# Fitting a helical minibinder to a bacterial tyrosine phosphatase

A surface made largely of loops poses an awkward chemical problem. It mixes oily side chains with charges and exposed backbone, and a binder must cover the oily parts without stranding polar groups that were content in water. The target here was such a site on a protein-tyrosine-phosphatase from Bacilli, and the binder was a 68-residue helical miniprotein. All the structures and binding effects described were computed, and none was measured.

Target: MTHVLFVCLGNICRSPMAEAVFRHMVASEGMSSQISIDSAGIGGWHAGEPPHSGTRKVLSGKGIAHESLKARQITQDDFSTFDYIVCMDEENLAALKRMAPPGVHVHRLMDFAAHLPERDVEDPYYTGRFEYVYQLVEAGCRGLLEEIKKSESPAR

Starting binder: QEEEEERREREKRDFKELKRLFKRLMKKGLDKRSREYLRKDLRYFAEFFKENGDEELYREILRLLEAL

A model of the two together, with the target as the first chain:
Amino acid sequence: MTHVLFVCLGNICRSPMAEAVFRHMVASEGMSSQISIDSAGIGGWHAGEPPHSGTRKVLSGKGIAHESLKARQITQDDFSTFDYIVCMDEENLAALKRMAPPGVHVHRLMDFAAHLPERDVEDPYYTGRFEYVYQLVEAGCRGLLEEIKKSESPAR
Amino acid sequence: QEEEEERREREKRDFKELKRLFKRLMKKGLDKRSREYLRKDLRYFAEFFKENGDEELYREILRLLEAL
Repeated sequence: MTHVLFVCLGNICRSPMAEAVFRHMVASEGMSSQISIDSAGIGGWHAGEPPHSGTRKVLSGKGIAHESLKARQITQDDFSTFDYIVCMDEENLAALKRMAPPGVHVHRLMDFAAHLPERDVEDPYYTGRFEYVYQLVEAGCRGLLEEIKKSESPAR
Repeated sequence: QEEEEERREREKRDFKELKRLFKRLMKKGLDKRSREYLRKDLRYFAEFFKENGDEELYREILRLLEAL
């Protein structure tokens, strides 16, 4: 079982979108029994909230389930529980590196979509560009799934 | 009690992360939408610190709000 955690600042825009998109993608490829998915925020001031209405609107428009998602703050236990900790931008990465035990690897989502010029997924809470963020999230999630498939395939 | 003290420390830590975001956004330039959302987040912490007697942090937030 591969455990994946998506992280952004507040866990209401980017990381719940990534969680929902990735879960949908994993299910579409028949891998739901192999990959466990969650999301969390660096900050906790939105804990308990559903995803932002802009995130919900995009997901509903794509037919992607999101009804059970609620914001939570990342914990120290998350760094030992998850195999992939995937954040949205450089500021998230810096924050997670300050929090993580030695030896924990944190990835940026766009590292899995190297064909795109964007290195960060911008925060639509401030920019309003939820559809643009969806495009980046979808591309990064696709690359992440391909990376996980490579890691789980025997070398034969 | 202990849960209240843990929450206060968590809010202080969360505010530090918001300050890092504030600094970065000010460098990039803010439009009206970004300023309004950042103001809402700062007001959340301002109310919290005022109610909990954290006067130095409260005054710091007032200065950040003035800078927007």

The starting design had no reliably predicted position on the target. A script chose swaps in the binder, and each variant was compared with the incumbent, the best design up to that point.

## F45E

Introduced into the starting design, F45E produced a loss in predicted binding. It replaced an aromatic ring in the binder's second helix with an acid. Neither design had a dependable pose, so contacts could not explain the difference. The starting design stayed.

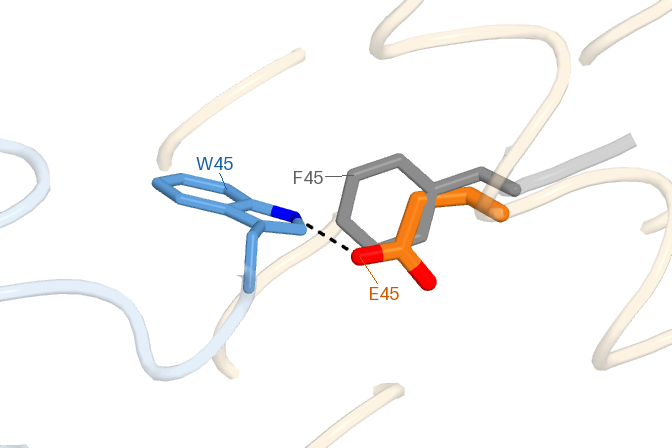
F45E near target Trp45, with the old side chain in gray, the new one in orange and the target in blue. Only one of the repeated predictions is pictured each time, with dashes for its possible hydrogen bonds; only those that persist from model to model count as bonds in the text.

## L25M and L38M

L25M with L38M was likely an improvement, and the variant became the incumbent. The model now placed the binder with confidence: Met25, in the first helix, lay against target Tyr126, while Met38, in the second, grazed the same residue. Methionine is unbranched and more flexible than leucine, which may have helped it settle around a ring. Neither swap was tested alone.

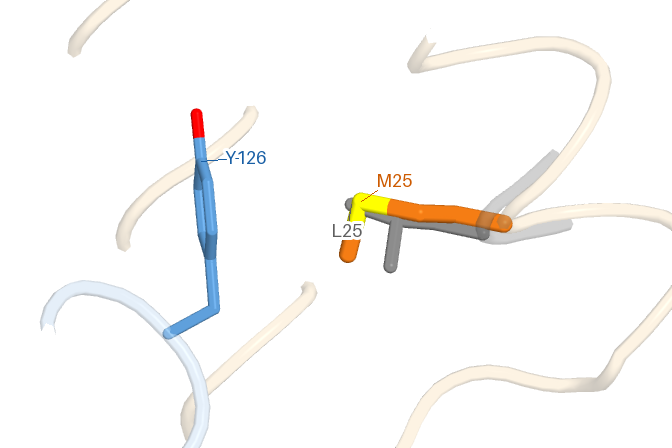
L25M beside target Tyr126.

## R33F and D41E

With R33F and D41E, predicted affinity fell sharply, and the pair was discarded. In the second helix, Arg33 had brushed the target around Tyr125 and Phe130, and Asp41 had hydrogen-bonded to target Tyr125 and Tyr126. The variant had no trustworthy pose. A longer acid could have overshot those partners, but trading a flexible cation for a bulky ring could also have been responsible.

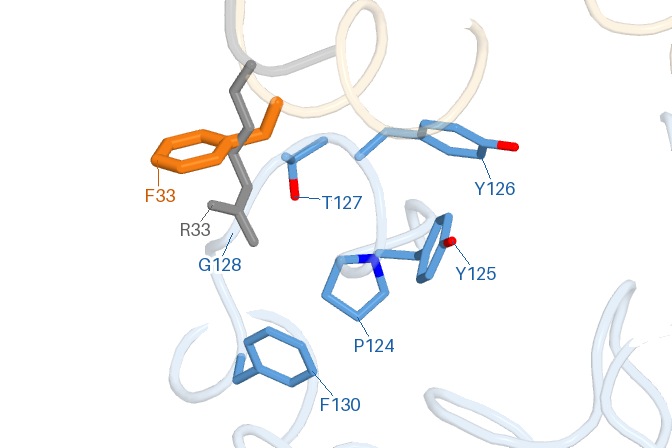
R33F, laid onto the earlier design's pose, with target Pro124 through Gly128 and Phe130.

## D31E and F45N

Set against the incumbent, D31E with F45N fared far worse in the prediction and was dropped. Asp31, in the binder's loop, had only skimmed target Tyr126, whereas binder Phe45 had rested on target Trp45. Afterward the binder's placement was uncertain. Both polar replacements for Phe45 had now accompanied losses, suggesting that the tryptophan preferred a nonpolar neighbor, though D31E may have contributed.

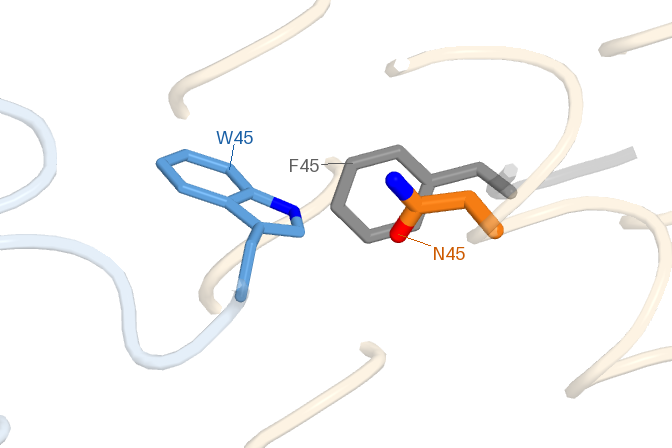
F45N beside target Trp45.

## D14E

According to the prediction, D14E made the binder much worse at holding the target. Asp14, in the first helix, had nestled against target Gly43 and Trp45, hydrogen-bonding to Gln73 and the backbone of Gly44. With glutamate, no clear pose remained. The charge was unchanged, so the likely problem was reach: an extra methylene may not fit so close to the target's backbone. Asp14 stayed.

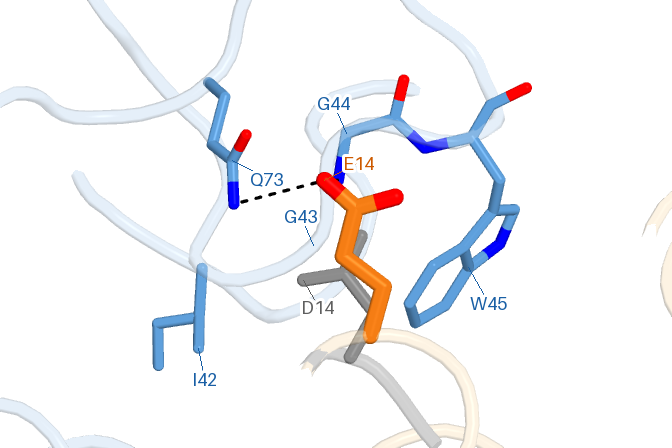
D14E with target Ile42, Gly43, Gly44, Trp45 and Gln73.

## E17S

The E17S variant was predicted to bind less avidly than the incumbent and was set aside. Glu17, in the first helix, had leaned on target Ile42 and formed a salt bridge with target Arg98. The serine variant could not be placed reliably. Serine offers neither a charge nor much carbon surface, and this result alone could not say which mattered.

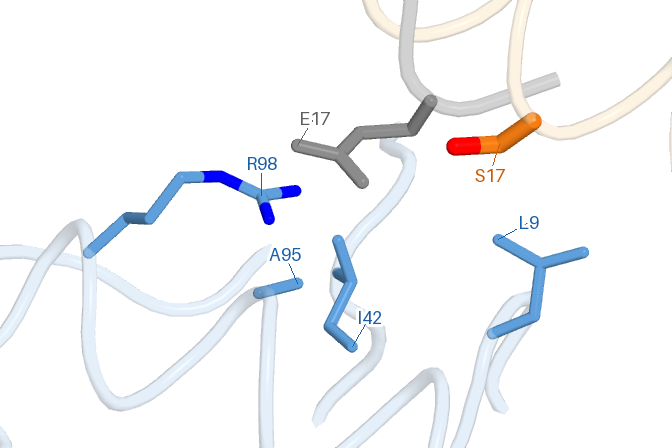
E17S with target Leu9, Ile42, Ala95 and Arg98.

## E17L and R24K

Introduced together, E17L and R24K produced a large gain in predicted binding and were both carried forward. Leu17 gave up the salt bridge to Arg98 but fitted against target Leu9, Ile42 and Trp45, an oily patch well suited to it. Farther along the first helix, Lys24 kept arginine's salt bridge to target Glu91 and now also lay against target Tyr126.

Elsewhere, binder Leu21 gained packing on target Tyr125, binder Tyr37 reached target Ile12, and binder Lys40 paired with target Glu49. Binder Ser34 lost its hydrogen bond to the Tyr126 backbone. Nonpolar packing at position 17 would explain both this result and serine's, but the credit belonged to the pair.

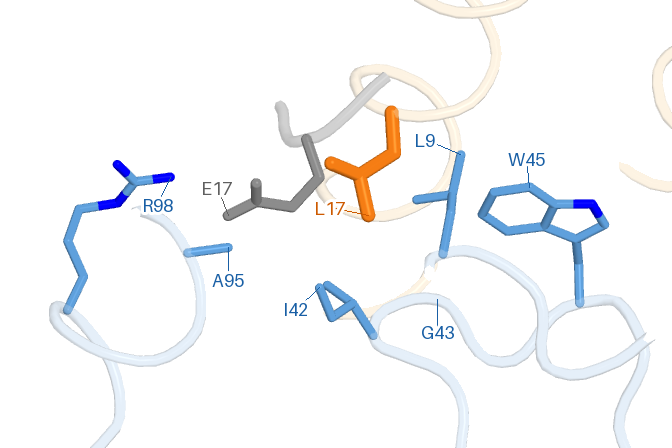
E17L with target Leu9, Ile42, Gly43, Trp45, Ala95 and Arg98.

## D14S and Y37Q

D14S with Y37Q was likely a major setback, and neither was kept. Asp14 had held the target's Gly44 backbone and Gln73. Tyr37, in the second helix, had packed against target Ile12, His52 and Tyr125 while hydrogen-bonding to the Ser53 backbone. The variant had no settled pose. Serine probably could not reproduce the acid's bonds, nor glutamine the ring's broad face, and either could have been costly.

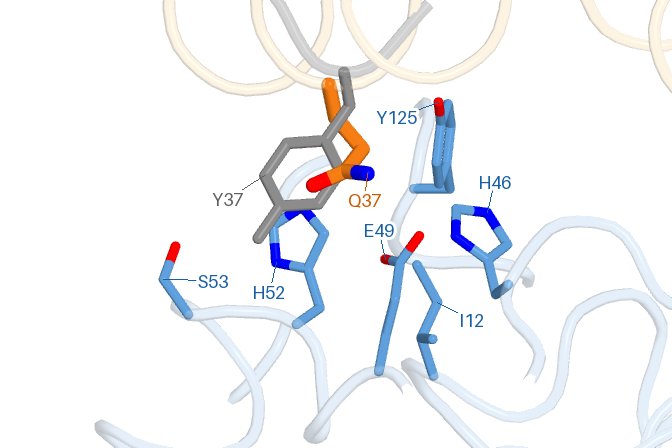
Y37Q with target Ile12, His46, Glu49, His52, Ser53 and Tyr125.

## L30A and K40H

With L30A and K40H, predicted affinity rose sharply, giving a new incumbent. In the binder's loop, Leu30 had made no consistent contact, and Ala30 just reached target Tyr126. In the second helix, His40 traded lysine's salt bridge with target Glu49 for a faint touch. Binder Arg33 gained packing on target His52, while binder Met25 lost contact with target Tyr125. These changes did not account for so large a gain.

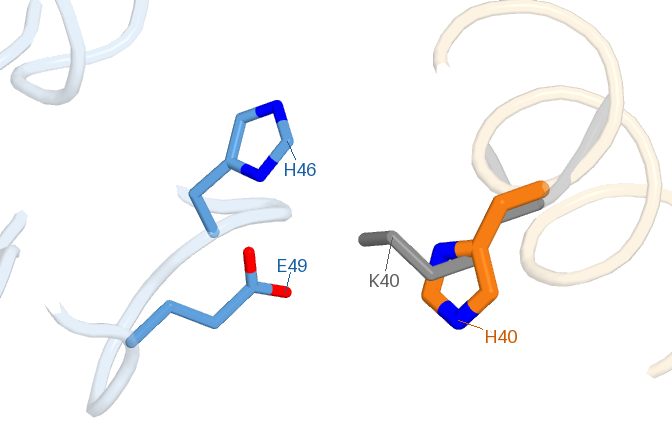
K40H with target His46 and Glu49.

## A30V and D41Y

Compared with the incumbent, A30V with D41Y fell far short in the prediction and was rejected. Ala30 had only grazed target Tyr126, but Asp41 had sat against target Trp45 and hydrogen-bonded to Trp45, His46 and Tyr125. The model could no longer dock the binder convincingly. A bulky phenol seemed a poor substitute for a compact carboxylate, although valine might also have disturbed the loop.

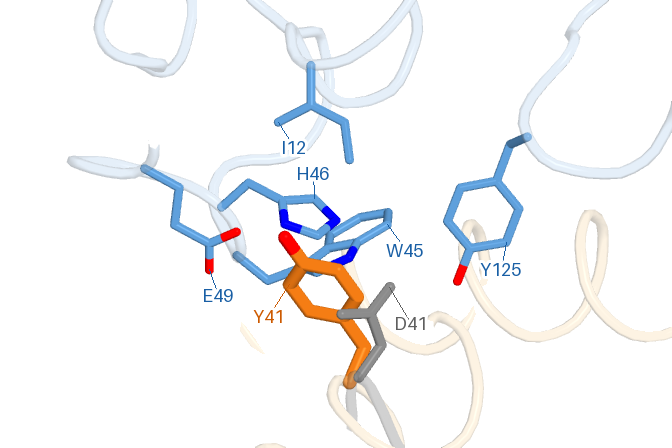
D41Y, laid onto the earlier design's pose, with target Ile12, Trp45, His46, Glu49 and Tyr125.

## E11M and R33E

According to the prediction, E11M with R33E left the binder about as good at holding the target, so the incumbent stayed. Position 11, in the first helix, made no lasting contact as either residue. Glu33 lost arginine's packing on target His52 but retained a hydrogen bond to target Ser53. Position 33 apparently did not require a positive charge.

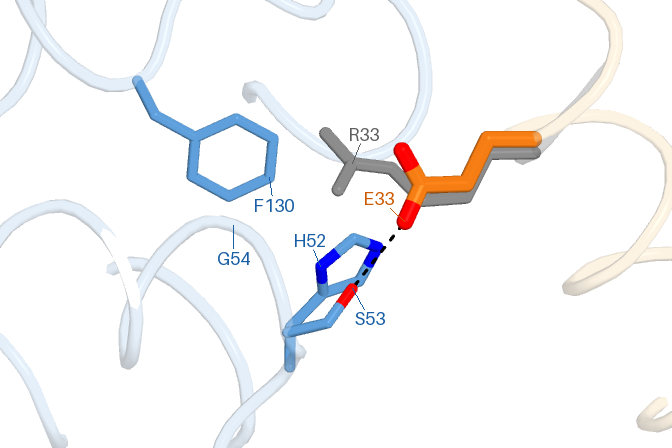
R33E with target His52, Ser53, Gly54 and Phe130.

## K24R and R33Q

The variant with K24R and R33Q was predicted to bind less avidly than the incumbent and went no further. Arg24 preserved the salt bridge to target Glu91 and the packing on Tyr126. Gln33, like arginine before it, touched target His52 and hydrogen-bonded to Ser53. With the same partners on both sides of the comparison, the contacts left the loss unexplained.

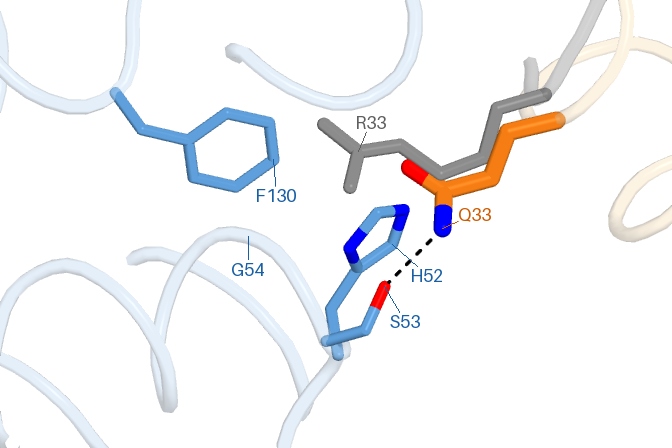
R33Q with target His52, Ser53, Gly54 and Phe130.

## K24N and Y37Q

Introduced into the incumbent, K24N and Y37Q produced a large loss in predicted binding and were discarded. Asn24 reduced the salt bridge with target Glu91 to a hydrogen bond and no longer reached Tyr126. Gln37 packed on target Tyr125 and made a backbone hydrogen bond with it, but lost Ile12, His52 and Ser53.

Binder Leu21, Lys28 and Arg33 also lost their packing on target Tyr125, Tyr126 and His52, respectively. The smaller side chains seemed to loosen both helices. Y37Q had now appeared in two heavy losses, though never alone.

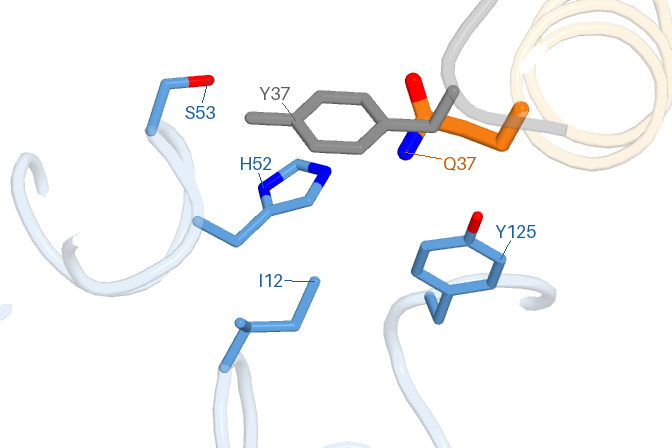
Y37Q with target Ile12, His52, Ser53 and Tyr125.

## L17Q and L21N

L17Q with L21N was likely a severe setback, and the leucines stayed. A turn apart on the first helix, Leu17 had covered target Leu9, Ile42 and Trp45, and Leu21 had covered target Leu9, Tyr125 and Tyr126. The variant lacked a credible pose. Burying amides on this oily surface would probably cost them their water without supplying enough hydrogen bonds in return.

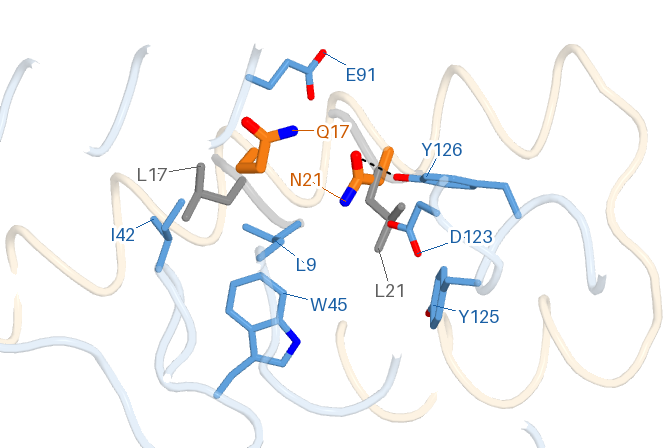
L17Q and L21N with target Leu9, Ile42, Trp45, Glu91, Asp123, Tyr125 and Tyr126.

## K28H

With K28H, predicted affinity increased, and the variant became the incumbent. Lys28, near the end of the first helix, had simply lain against target Tyr126. His28 kept that contact, extended it to Thr127 and hydrogen-bonded to the Tyr126 backbone. This swap stood alone, and the gain plausibly came from histidine combining a flat packing face with a polar edge.

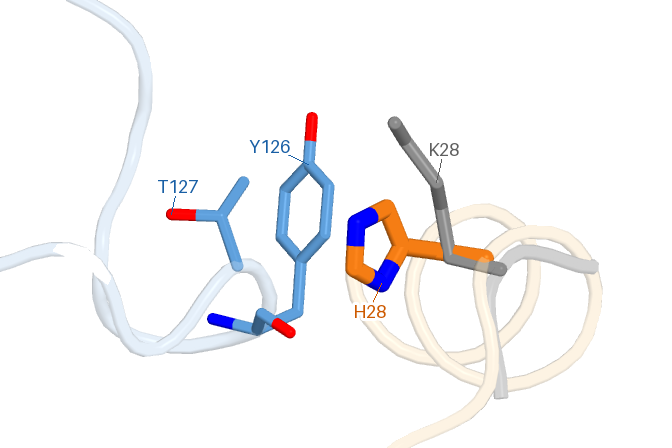
K28H with target Tyr126 and Thr127.

## D41K

Against the incumbent, D41K performed far worse in the prediction and was not kept. Asp41's hydrogen bonds to target Trp45, His46 and Tyr125 gave way to an uncertain pose. Lysine is longer, oppositely charged and unable to accept hydrogen bonds at its charged tip. Together with the glutamate and tyrosine variants, this suggested that the position needed a short acid.

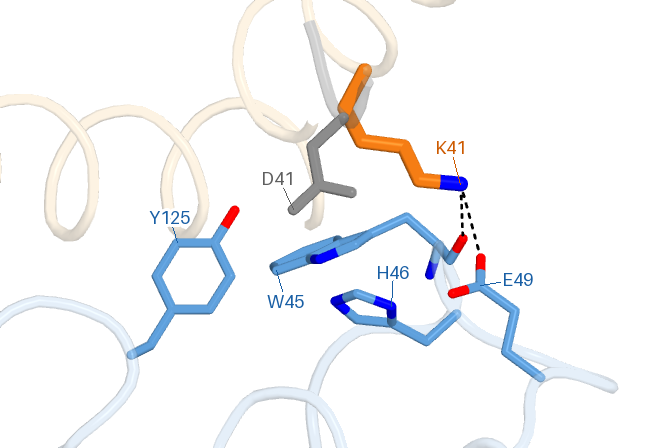
D41K with target Trp45, His46, Glu49 and Tyr125.

## What this target wants from a binder

The best design carried E17L, R24K, L25M, K28H, L30A, L38M and K40H. It had a confidently modelled interface and was predicted to bind far better than the start.

Final binder: QEEEEERREREKRDFKLLKRLFKKMMKHGADKRSREYMRHDLRYFAEFFKENGDEELYREILRLLEAL

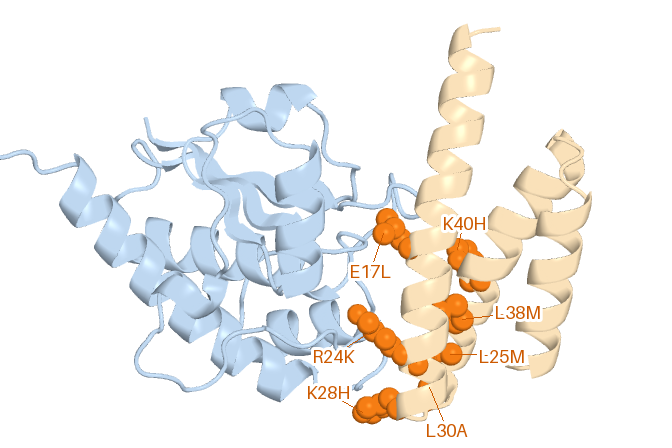
The final complex, with the target in pale blue, the binder in pale orange and side chains that differ from the start as orange spheres.

The predictions favored nonpolar cover for the target's oily and aromatic residues. Binder Leu17 and Leu21 spanned the surface around target Leu9, while binder Leu18, Tyr44 and Phe45 gathered on target Trp45. Binder Met25 and Met38 rested on target Tyr126 and Tyr125, respectively, and the ring of binder Tyr37 reached across target Ile12, His52 and Tyr125.

They also favored closely fitted polar groups on the binder: short acids at 14 and 41, lysine at 24 facing target Glu91, and histidine at 28 against the target's Tyr126 backbone. Positions 11 and 33 appeared to allow some latitude.

The changes to avoid, on these predictions, were lengthening or replacing either aspartate and putting polar side chains at 17, 21, 37 or 45, though the evidence at 21 and 37 came only from paired swaps. Salt bridges were not always worth preserving: those to target Arg98 and Glu49 both disappeared in variants predicted to bind much better.